A proline at the start of a helix marks this site on a winged helix-turn-helix transcriptional regulator from Brucella, with hydrophobic and basic side chains lying nearby.

Target sequence: MTIHHNYSELNENALSTARFLVGFANPTRLRILSRLLDGECSVGDMAEWLNISQSALSQHLAKLRELQLVATRRHRQTIFYSAASPHIELLLSTLNGLRLPKADIQDINIGAYPRHA

Starting minibinder, 93 residues long: SNGVVVVIAQLILKAIGLPPSAERVVREFFRLVDASDDDDENPLLDAFYNAADRVIDAALDALAAGESTSELLRDFEEELEELLRRLEERERQ

Modelled complex:
């Protein structure tokens, strides 16, 4: 038996991988995640930034919470959202790179070099 | 830009079994969206992504339970055809 343990694990993970990618399969959710990489943001400010109702934004944020891509912090009566997974920056940079030559993507330390200074 | 998002959604839809007839409807829908050169909100595009969120979640649950996705995907194809029809009407107005 010289085959297929890797395929068995991929099959077992295929549905969870598809569920995770749902978080990135909507333009509004990509904009939310990209903004949160720059710092936390309140629901009111995000809704204004995106030019959508807070009800519509709340539905997107609920899905991102289910996927553990965002976290919340409460200060007084305001809820702030923040990016909560290193997978966000990795995936967004990879998706952005799909429009660039492979040489730009081949920098092997992109995600492992956060402080660059 | 927006092209990457639709590719991800189409790949997921294909992975859950979206038939080629429905894939063609999705391609035509986005061809018309792109041709409209519309910077404003497009409620039909919002409706597409909301419907895609629903069918993908339901189909993944069904696949995890070993159940058929055929009815879910047939219903989704009908919804896509309605969205395309409404987009075609909007373009004529």
């Amino acid at each position: 038996m010289t085959i297929h343990h890797n395929y068995s694990e991929l099959n077992e993970n295929a549905l969870s991988t598809a569920r995770f990618l749902v978080g990135f399969a909507n333009p509004t959710r990509l904009r939310i995640l990209s903004r949160l990489l720059d710092g936390e943001c309140s629901v009111g400010d995000m809704a204004e930034w995106l030019n959508i109702s807070q009800s519509a934004l709340s539905q997107h944020l609920a899905k991102l919470r289910e996927l553990q891509l965002v976290a919340t912090r409460r200060h007084r009566q305001t809820i702030f959202y923040s990016a909560a997974s290193p997978h966000i920056e990795l995936l967004l940079s990879t998706l952005n790179g799909l429009r660039l030559p492979k040489a730009d993507i081949q920098d092997i330390n992109i995600g492992a070099y956060p402080r660059h200074a | 830009s927006n092209g990457v998002v639709v590719v991800i959604a189409q790949l997921i839809l294909k992975a859950i079994g979206l038939p080629p007839s429905a894939e063609r409807v999705v391609r035509e829908f986005f061809r018309l969206v792109d041709a409209s050169d519309d910077d404003d909100e497009n409620p039909l595009l919002d409706a597409f992504y909301n419907a895609a969120d629903r069918v993908i979640d339901a189909a993944l649950d069904a696949l995890a339970a070993g159940e058929s996705t055929s009815e879910l995907l047939r219903d989704f194809e009908e919804e896509l055809e309605e969205l395309l029809r409404r987009l075609e009407e909007r373009e004529r107005q």

That proline, P27, met V5 from the binder's helix 1 and Y49 from its helix 3. Helix 1 also laid V4, I8 and I12 across the target's L21, V22, A25 and L95. On helix 3, D53, D57 and D61 formed salt bridges with the target's R29, K63 and R19, respectively. All complexes described here were modelled, and the binding outcomes were predicted from them rather than measured. Each trial was compared with the baseline, the best design up to that point.

## Trial 1: E41A

E41A left predicted affinity about the same and was not kept. This binder loop residue had only grazed the target's N51, and alanine made no lasting contact, so there was probably little to lose.

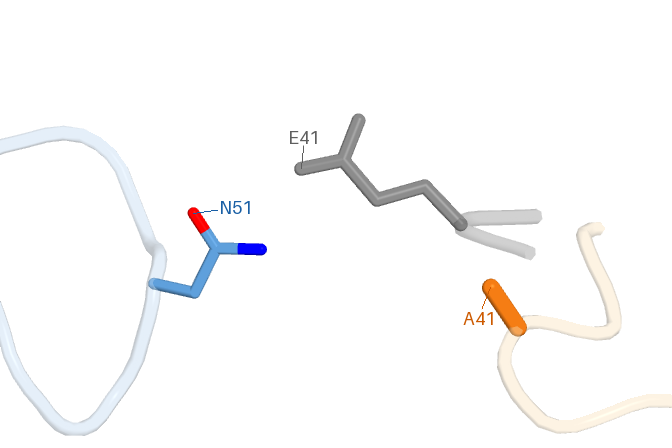
E41A beside the target's N51, with the old side chain in gray, the new one in orange and the target residue in blue. These views use one predicted model apiece and draw its polar contacts as dashes; the description keeps to bonds found in a majority of the models.

## Trial 2: V5A

Predicted affinity rose with V5A, which became the baseline. The valine in helix 1 had touched the target's A25, N26, P27 and L30, whereas alanine reached only N26 and P27. The binder's V4 took over L30 and its Y49 gained A25, although I8 lost the target's L95. A smaller side chain may have let its neighbours settle closer.

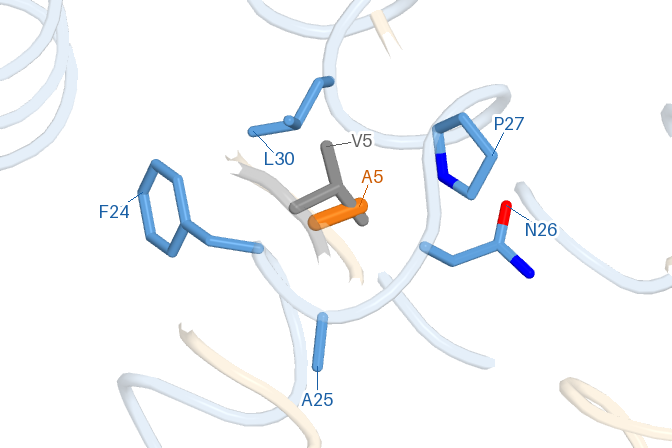
V5A near target residues A25, N26, P27 and L30, with the old binder laid onto the new pose.

## Trial 3: D53S

With D53S, predicted affinity fell sharply. The aspartate in helix 3 had paired with the target's R29, and the variant could not be placed reliably. Serine is short and uncharged, so the missing salt bridge is a likely cause.

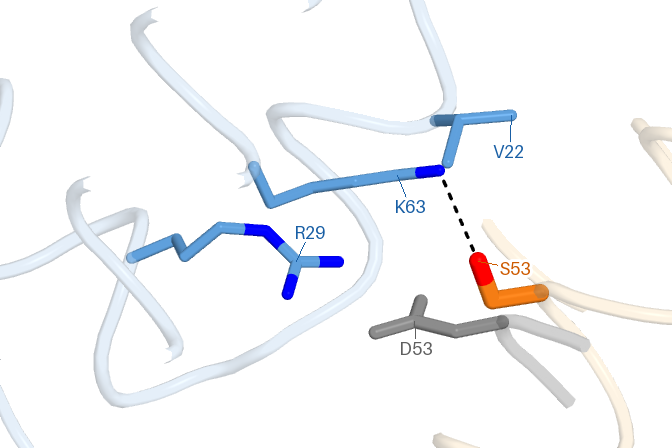
D53S with the target's V22, R29 and K63.

## Trial 4: I12W

I12W brought a large fall in predicted affinity. The isoleucine in helix 1 had rested against the target's L21 and V22, but with tryptophan no dependable binding arrangement emerged. The ring system, although hydrophobic, was probably too bulky for this spot.

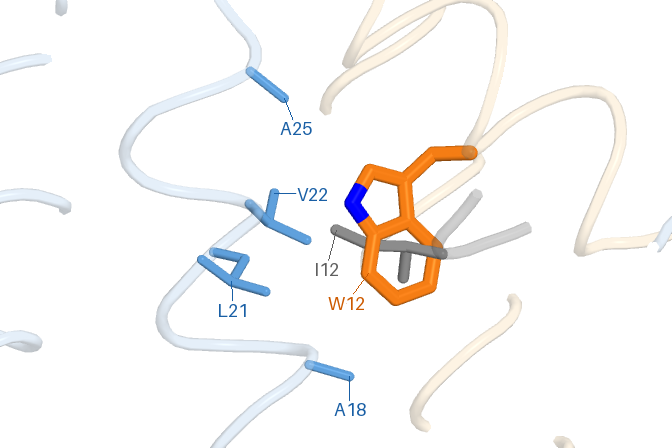
I12W among target residues A18, L21, V22 and A25.

## Trial 5: L60W

Predicted affinity fell with L60W. The leucine in helix 3 had contacted the target's A18 and R19, with a backbone hydrogen bond to R19. Tryptophan also reached the target's L15, but the hydrogen bond disappeared and the binder shifted, parting its D61 from R19 and its Y49 from the target's A25. Accommodating the ring apparently cost more than it gained.

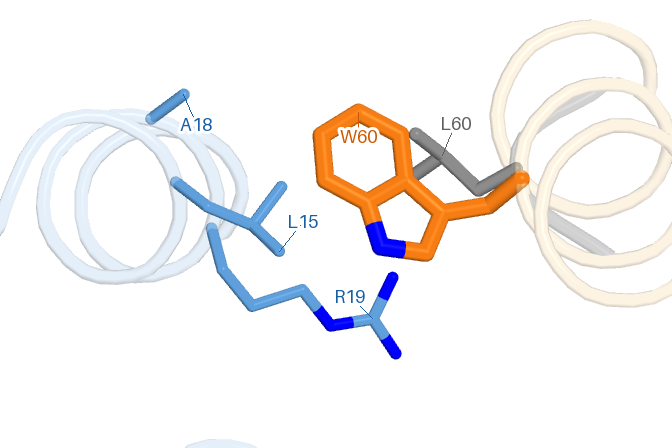
L60W near the target's L15, A18 and R19, with the old binder superposed on the new pose.

## Trial 6: Y49N+A64S

Y49N+A64S, both in helix 3, made predicted affinity fall steeply. Tyrosine had covered the target's A25, N26 and P27, while asparagine only brushed N26 in a shifted pose. Serine turned a faint contact with the target's R19 into a hydrogen bond. Losing the aromatic surface probably outweighed that bond, though neither substitution was tested alone.

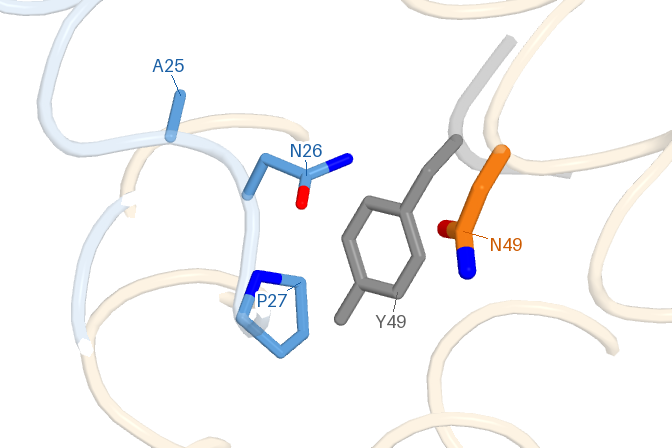
Y49N with the target's A25, N26 and P27.

## Trial 7: R31F+D61W

Under R31F+D61W, predicted affinity fell. Binder position 31, in helix 2, had no stable target contact before or after. In helix 3, tryptophan replaced the salt bridge to the target's R19 with a glancing touch, and the binder moved. D61W is thus the likelier cause, but an effect of R31F cannot be excluded.

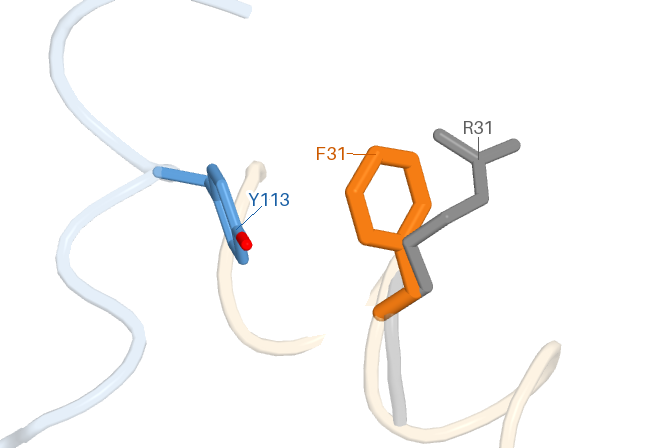
R31F and the target's Y113, with the old binder laid onto the new pose.

## Trial 8: I12K

Predicted affinity fell far below the baseline with I12K, and the binder's placement became uncertain. Lysine brought a charge to where isoleucine had met the target's nonpolar L21 and V22. Together with I12W, this suggested a position that tolerates neither charge nor much bulk.

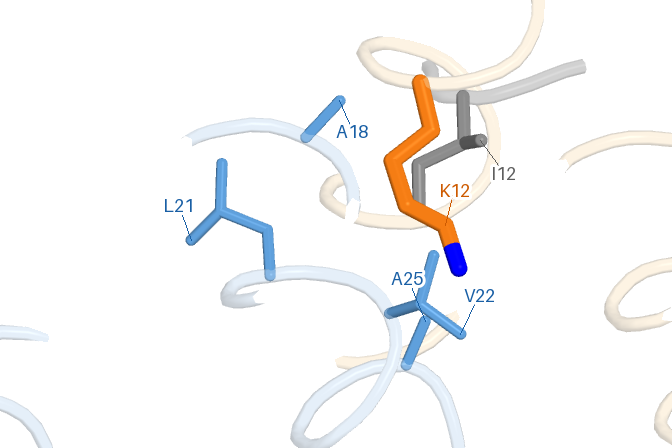
I12K among the target's A18, L21, V22 and A25.

## Trial 9: D57G

D57G led to a fall in predicted affinity. The salt bridge to the target's K63 vanished, glycine held no contact in its place, and the pose shifted. Both the lost charge pair and glycine's tendency to loosen a helix, here helix 3, could have contributed.

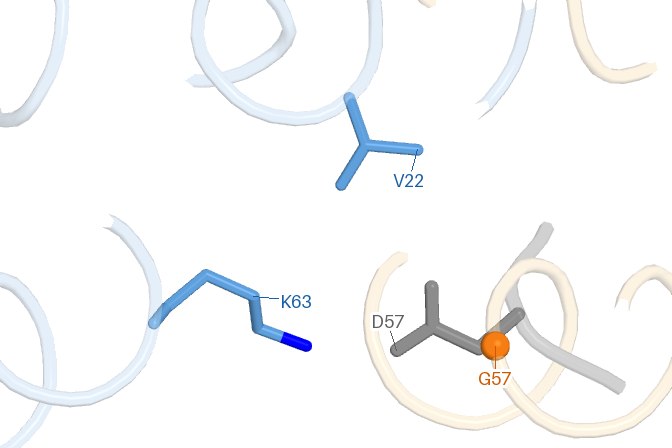
D57G beside target residues V22 and K63.

## Trial 10: D53E

Predicted affinity fell with D53E. Glutamate kept the salt bridge to the target's R29, added one to K63 and touched V22, so the contacts do not explain the loss. The longer, more flexible side chain may have been costlier to hold in place.

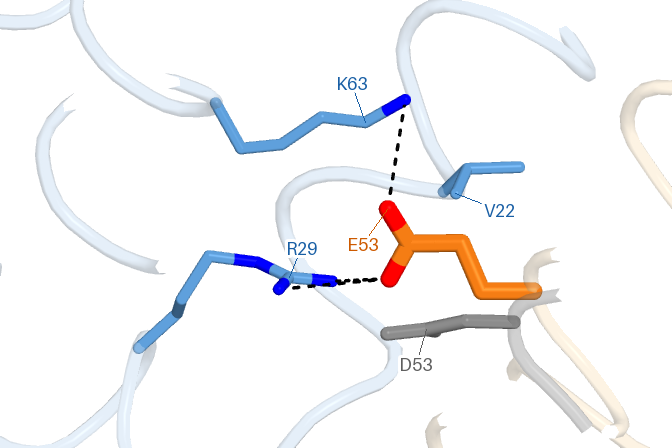
D53E with the target's V22, R29 and K63.

## Trial 11: I12V+Y49F

With I12V+Y49F, predicted affinity rose, and both substitutions entered the baseline. Valine kept the target's L21 but released V22, while phenylalanine covered A25, N26 and P27 as tyrosine had. Elsewhere, the binder's N2 gained P27 and its L60 lost the target's A18. The ring apparently did not need its hydroxyl, and a compact hydrophobic residue sufficed at position 12, but the gain cannot be assigned to either change.

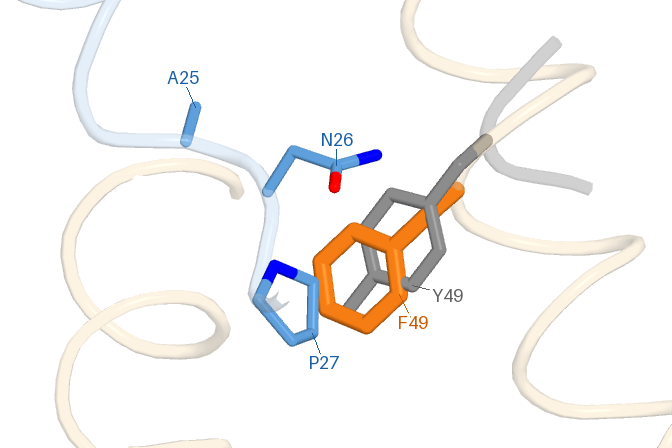
Y49F against target residues A25, N26 and P27.

## Trial 12: D39S

D39S made no appreciable difference to predicted affinity, and the baseline stood. The pose shifted, but neither aspartate nor serine at this binder loop position engaged the target consistently.

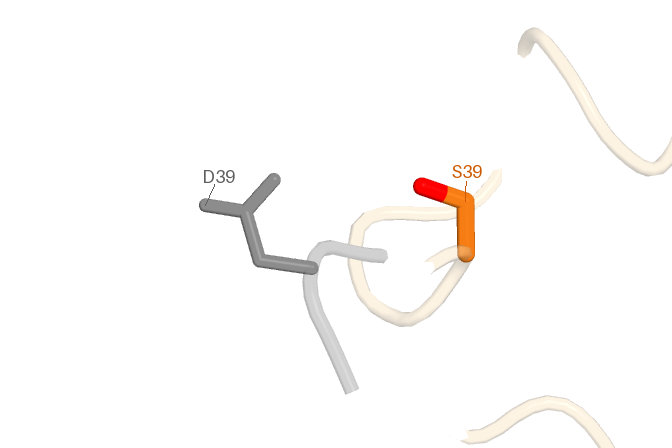
D39S, with the old binder laid onto the new pose and no target residue near enough to draw.

## Trial 13: D53L+I56T

Predicted affinity fell after D53L+I56T, both in helix 3. The binder adopted a different pose, in which leucine lay against the target's R19, V22, K63 and L67 and the salt bridge to R29 was gone. Position 56 traded a marginal contact with V22 for the target's L15. The two effects were not separated, but the result agreed with the earlier preference for aspartate at 53.

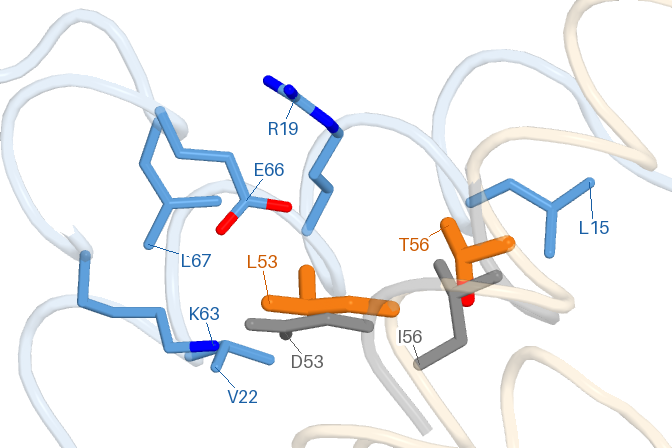
D53L+I56T near the target's L15, R19, V22, K63 and L67, with the old binder superposed on the new pose.

## Trial 14: L60Q+D61E

L60Q+D61E produced a steep fall in predicted affinity. Both helix 3 residues had held the target's R19, leucine through packing and a backbone hydrogen bond, aspartate through a salt bridge. The variant had no trustworthy pose from which to read contacts. Since glutamate preserves the charge, losing the hydrophobic leucine is a plausible cause, though the longer acid may also have mattered.

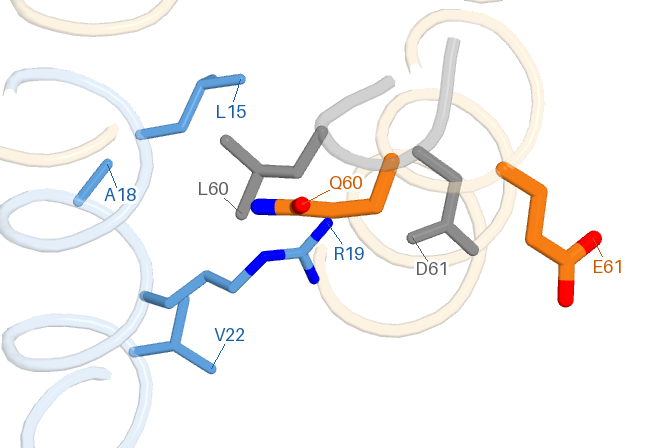
L60Q+D61E near the target's L15, A18, R19 and V22, with the variant laid onto the earlier design's pose.

## Trial 15: V6A+A15L

Predicted affinity rose with V6A+A15L, and this helix 1 pair was carried forward. Binder position 6 had no persistent target contact in either form. At position 15, leucine reached the target's T17 and A18, which alanine had not. The binder shifted, bringing its L11 onto the target's L21 and breaking the salt bridge from its D61 to R19. The extended hydrophobic face probably explains the gain, although A15L was not tried alone.

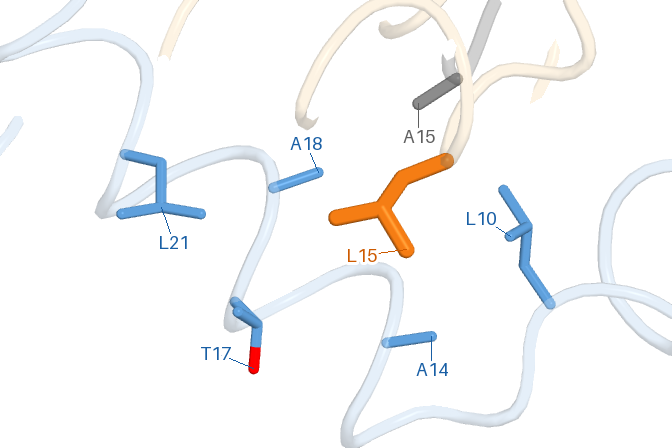
A15L with target residues A14, T17, A18 and L21.

## Trial 16: D34A

Predicted affinity held roughly level with D34A, which was not adopted. The aspartate in helix 2 had only skimmed the target's P101. Alanine lost that contact and the pose shifted, seemingly at little cost.

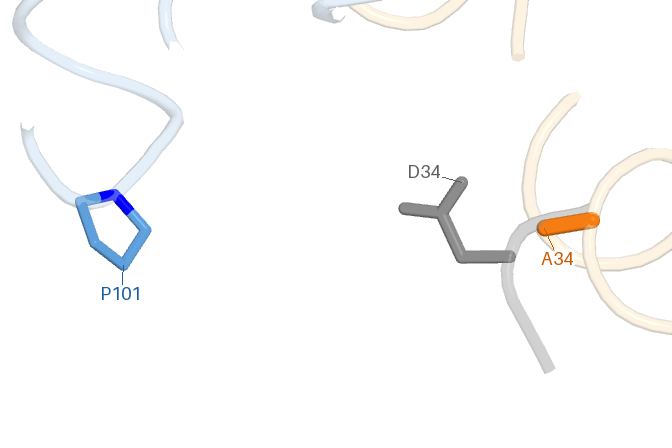
D34A beside the target's P101.

## Trial 17: V4A+L63N

V4A+L63N left predicted affinity essentially unchanged, so the baseline remained. The valine in helix 1 had contacted the target's L30, L95 and L100, with a backbone hydrogen bond to D104. In a shifted pose, alanine kept just light contact with L30 and L95. Position 63 in helix 3 had no settled contact with either side chain. The contacts do not explain why the lost packing cost so little.

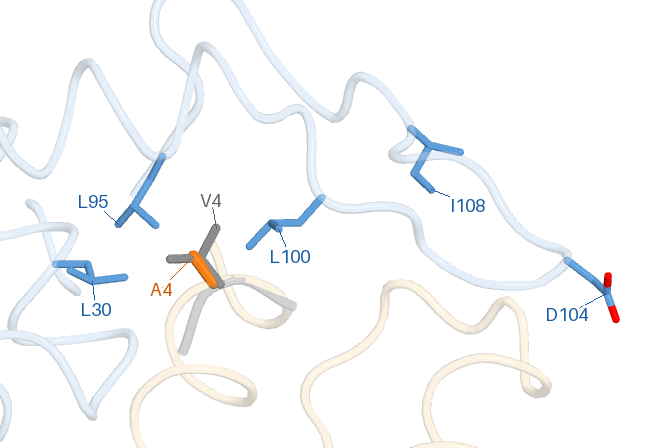
V4A with the target's L30, L95, L100 and D104.

## The best design

The best design came from trial 15 and carried V5A+V6A+I12V+A15L+Y49F. Its predicted affinity was far above that of the starting design, and its interface was modelled with confidence.

Final sequence: SNGVAAVIAQLVLKLIGLPPSAERVVREFFRLVDASDDDDENPLLDAFFNAADRVIDAALDALAAGESTSELLRDFEEELEELLRRLEERERQ

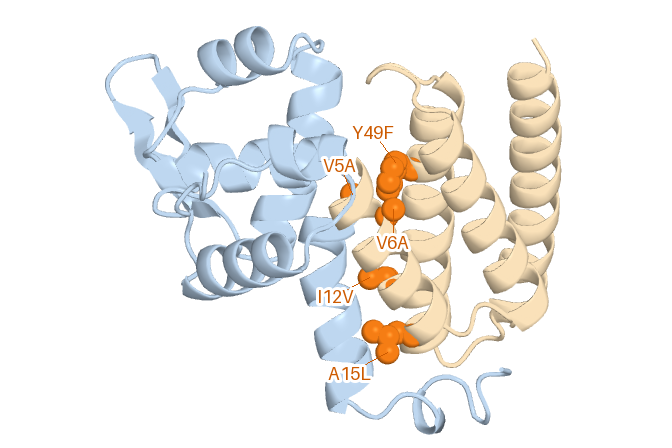
The whole final complex, with the target in pale blue, the binder in pale orange and the side chains that differ from the start as orange spheres.

## What this target wants

On the binder's helix 1, the predictions favored a hydrophobic stripe sized to the surface: alanine at 5 against the target's N26 and P27, a compact aliphatic residue at 12 against L21, and probably leucine at 15 to reach T17 and A18. The binder's I8 and L11 completed the stripe but were never varied, and V4 appeared more forgiving than its contacts implied.

On helix 3, they favored an aromatic ring at 49 over the target's N26 and P27, aspartate at 53 for R29, aspartate at 57 for K63, and leucine at 60 against R19. The salt bridge from the binder's D61 was absent from the best design, and changes at peripheral positions 34, 39 and 41 offered little.

The predictions argued against bulk or charge at binder position 12, tryptophan at 60, glycine at 57, and replacing D53, even with glutamate. Less certainly, because the substitutions came in pairs, they also disfavored a small polar residue at 49, a polar one at 60 and tryptophan at 61.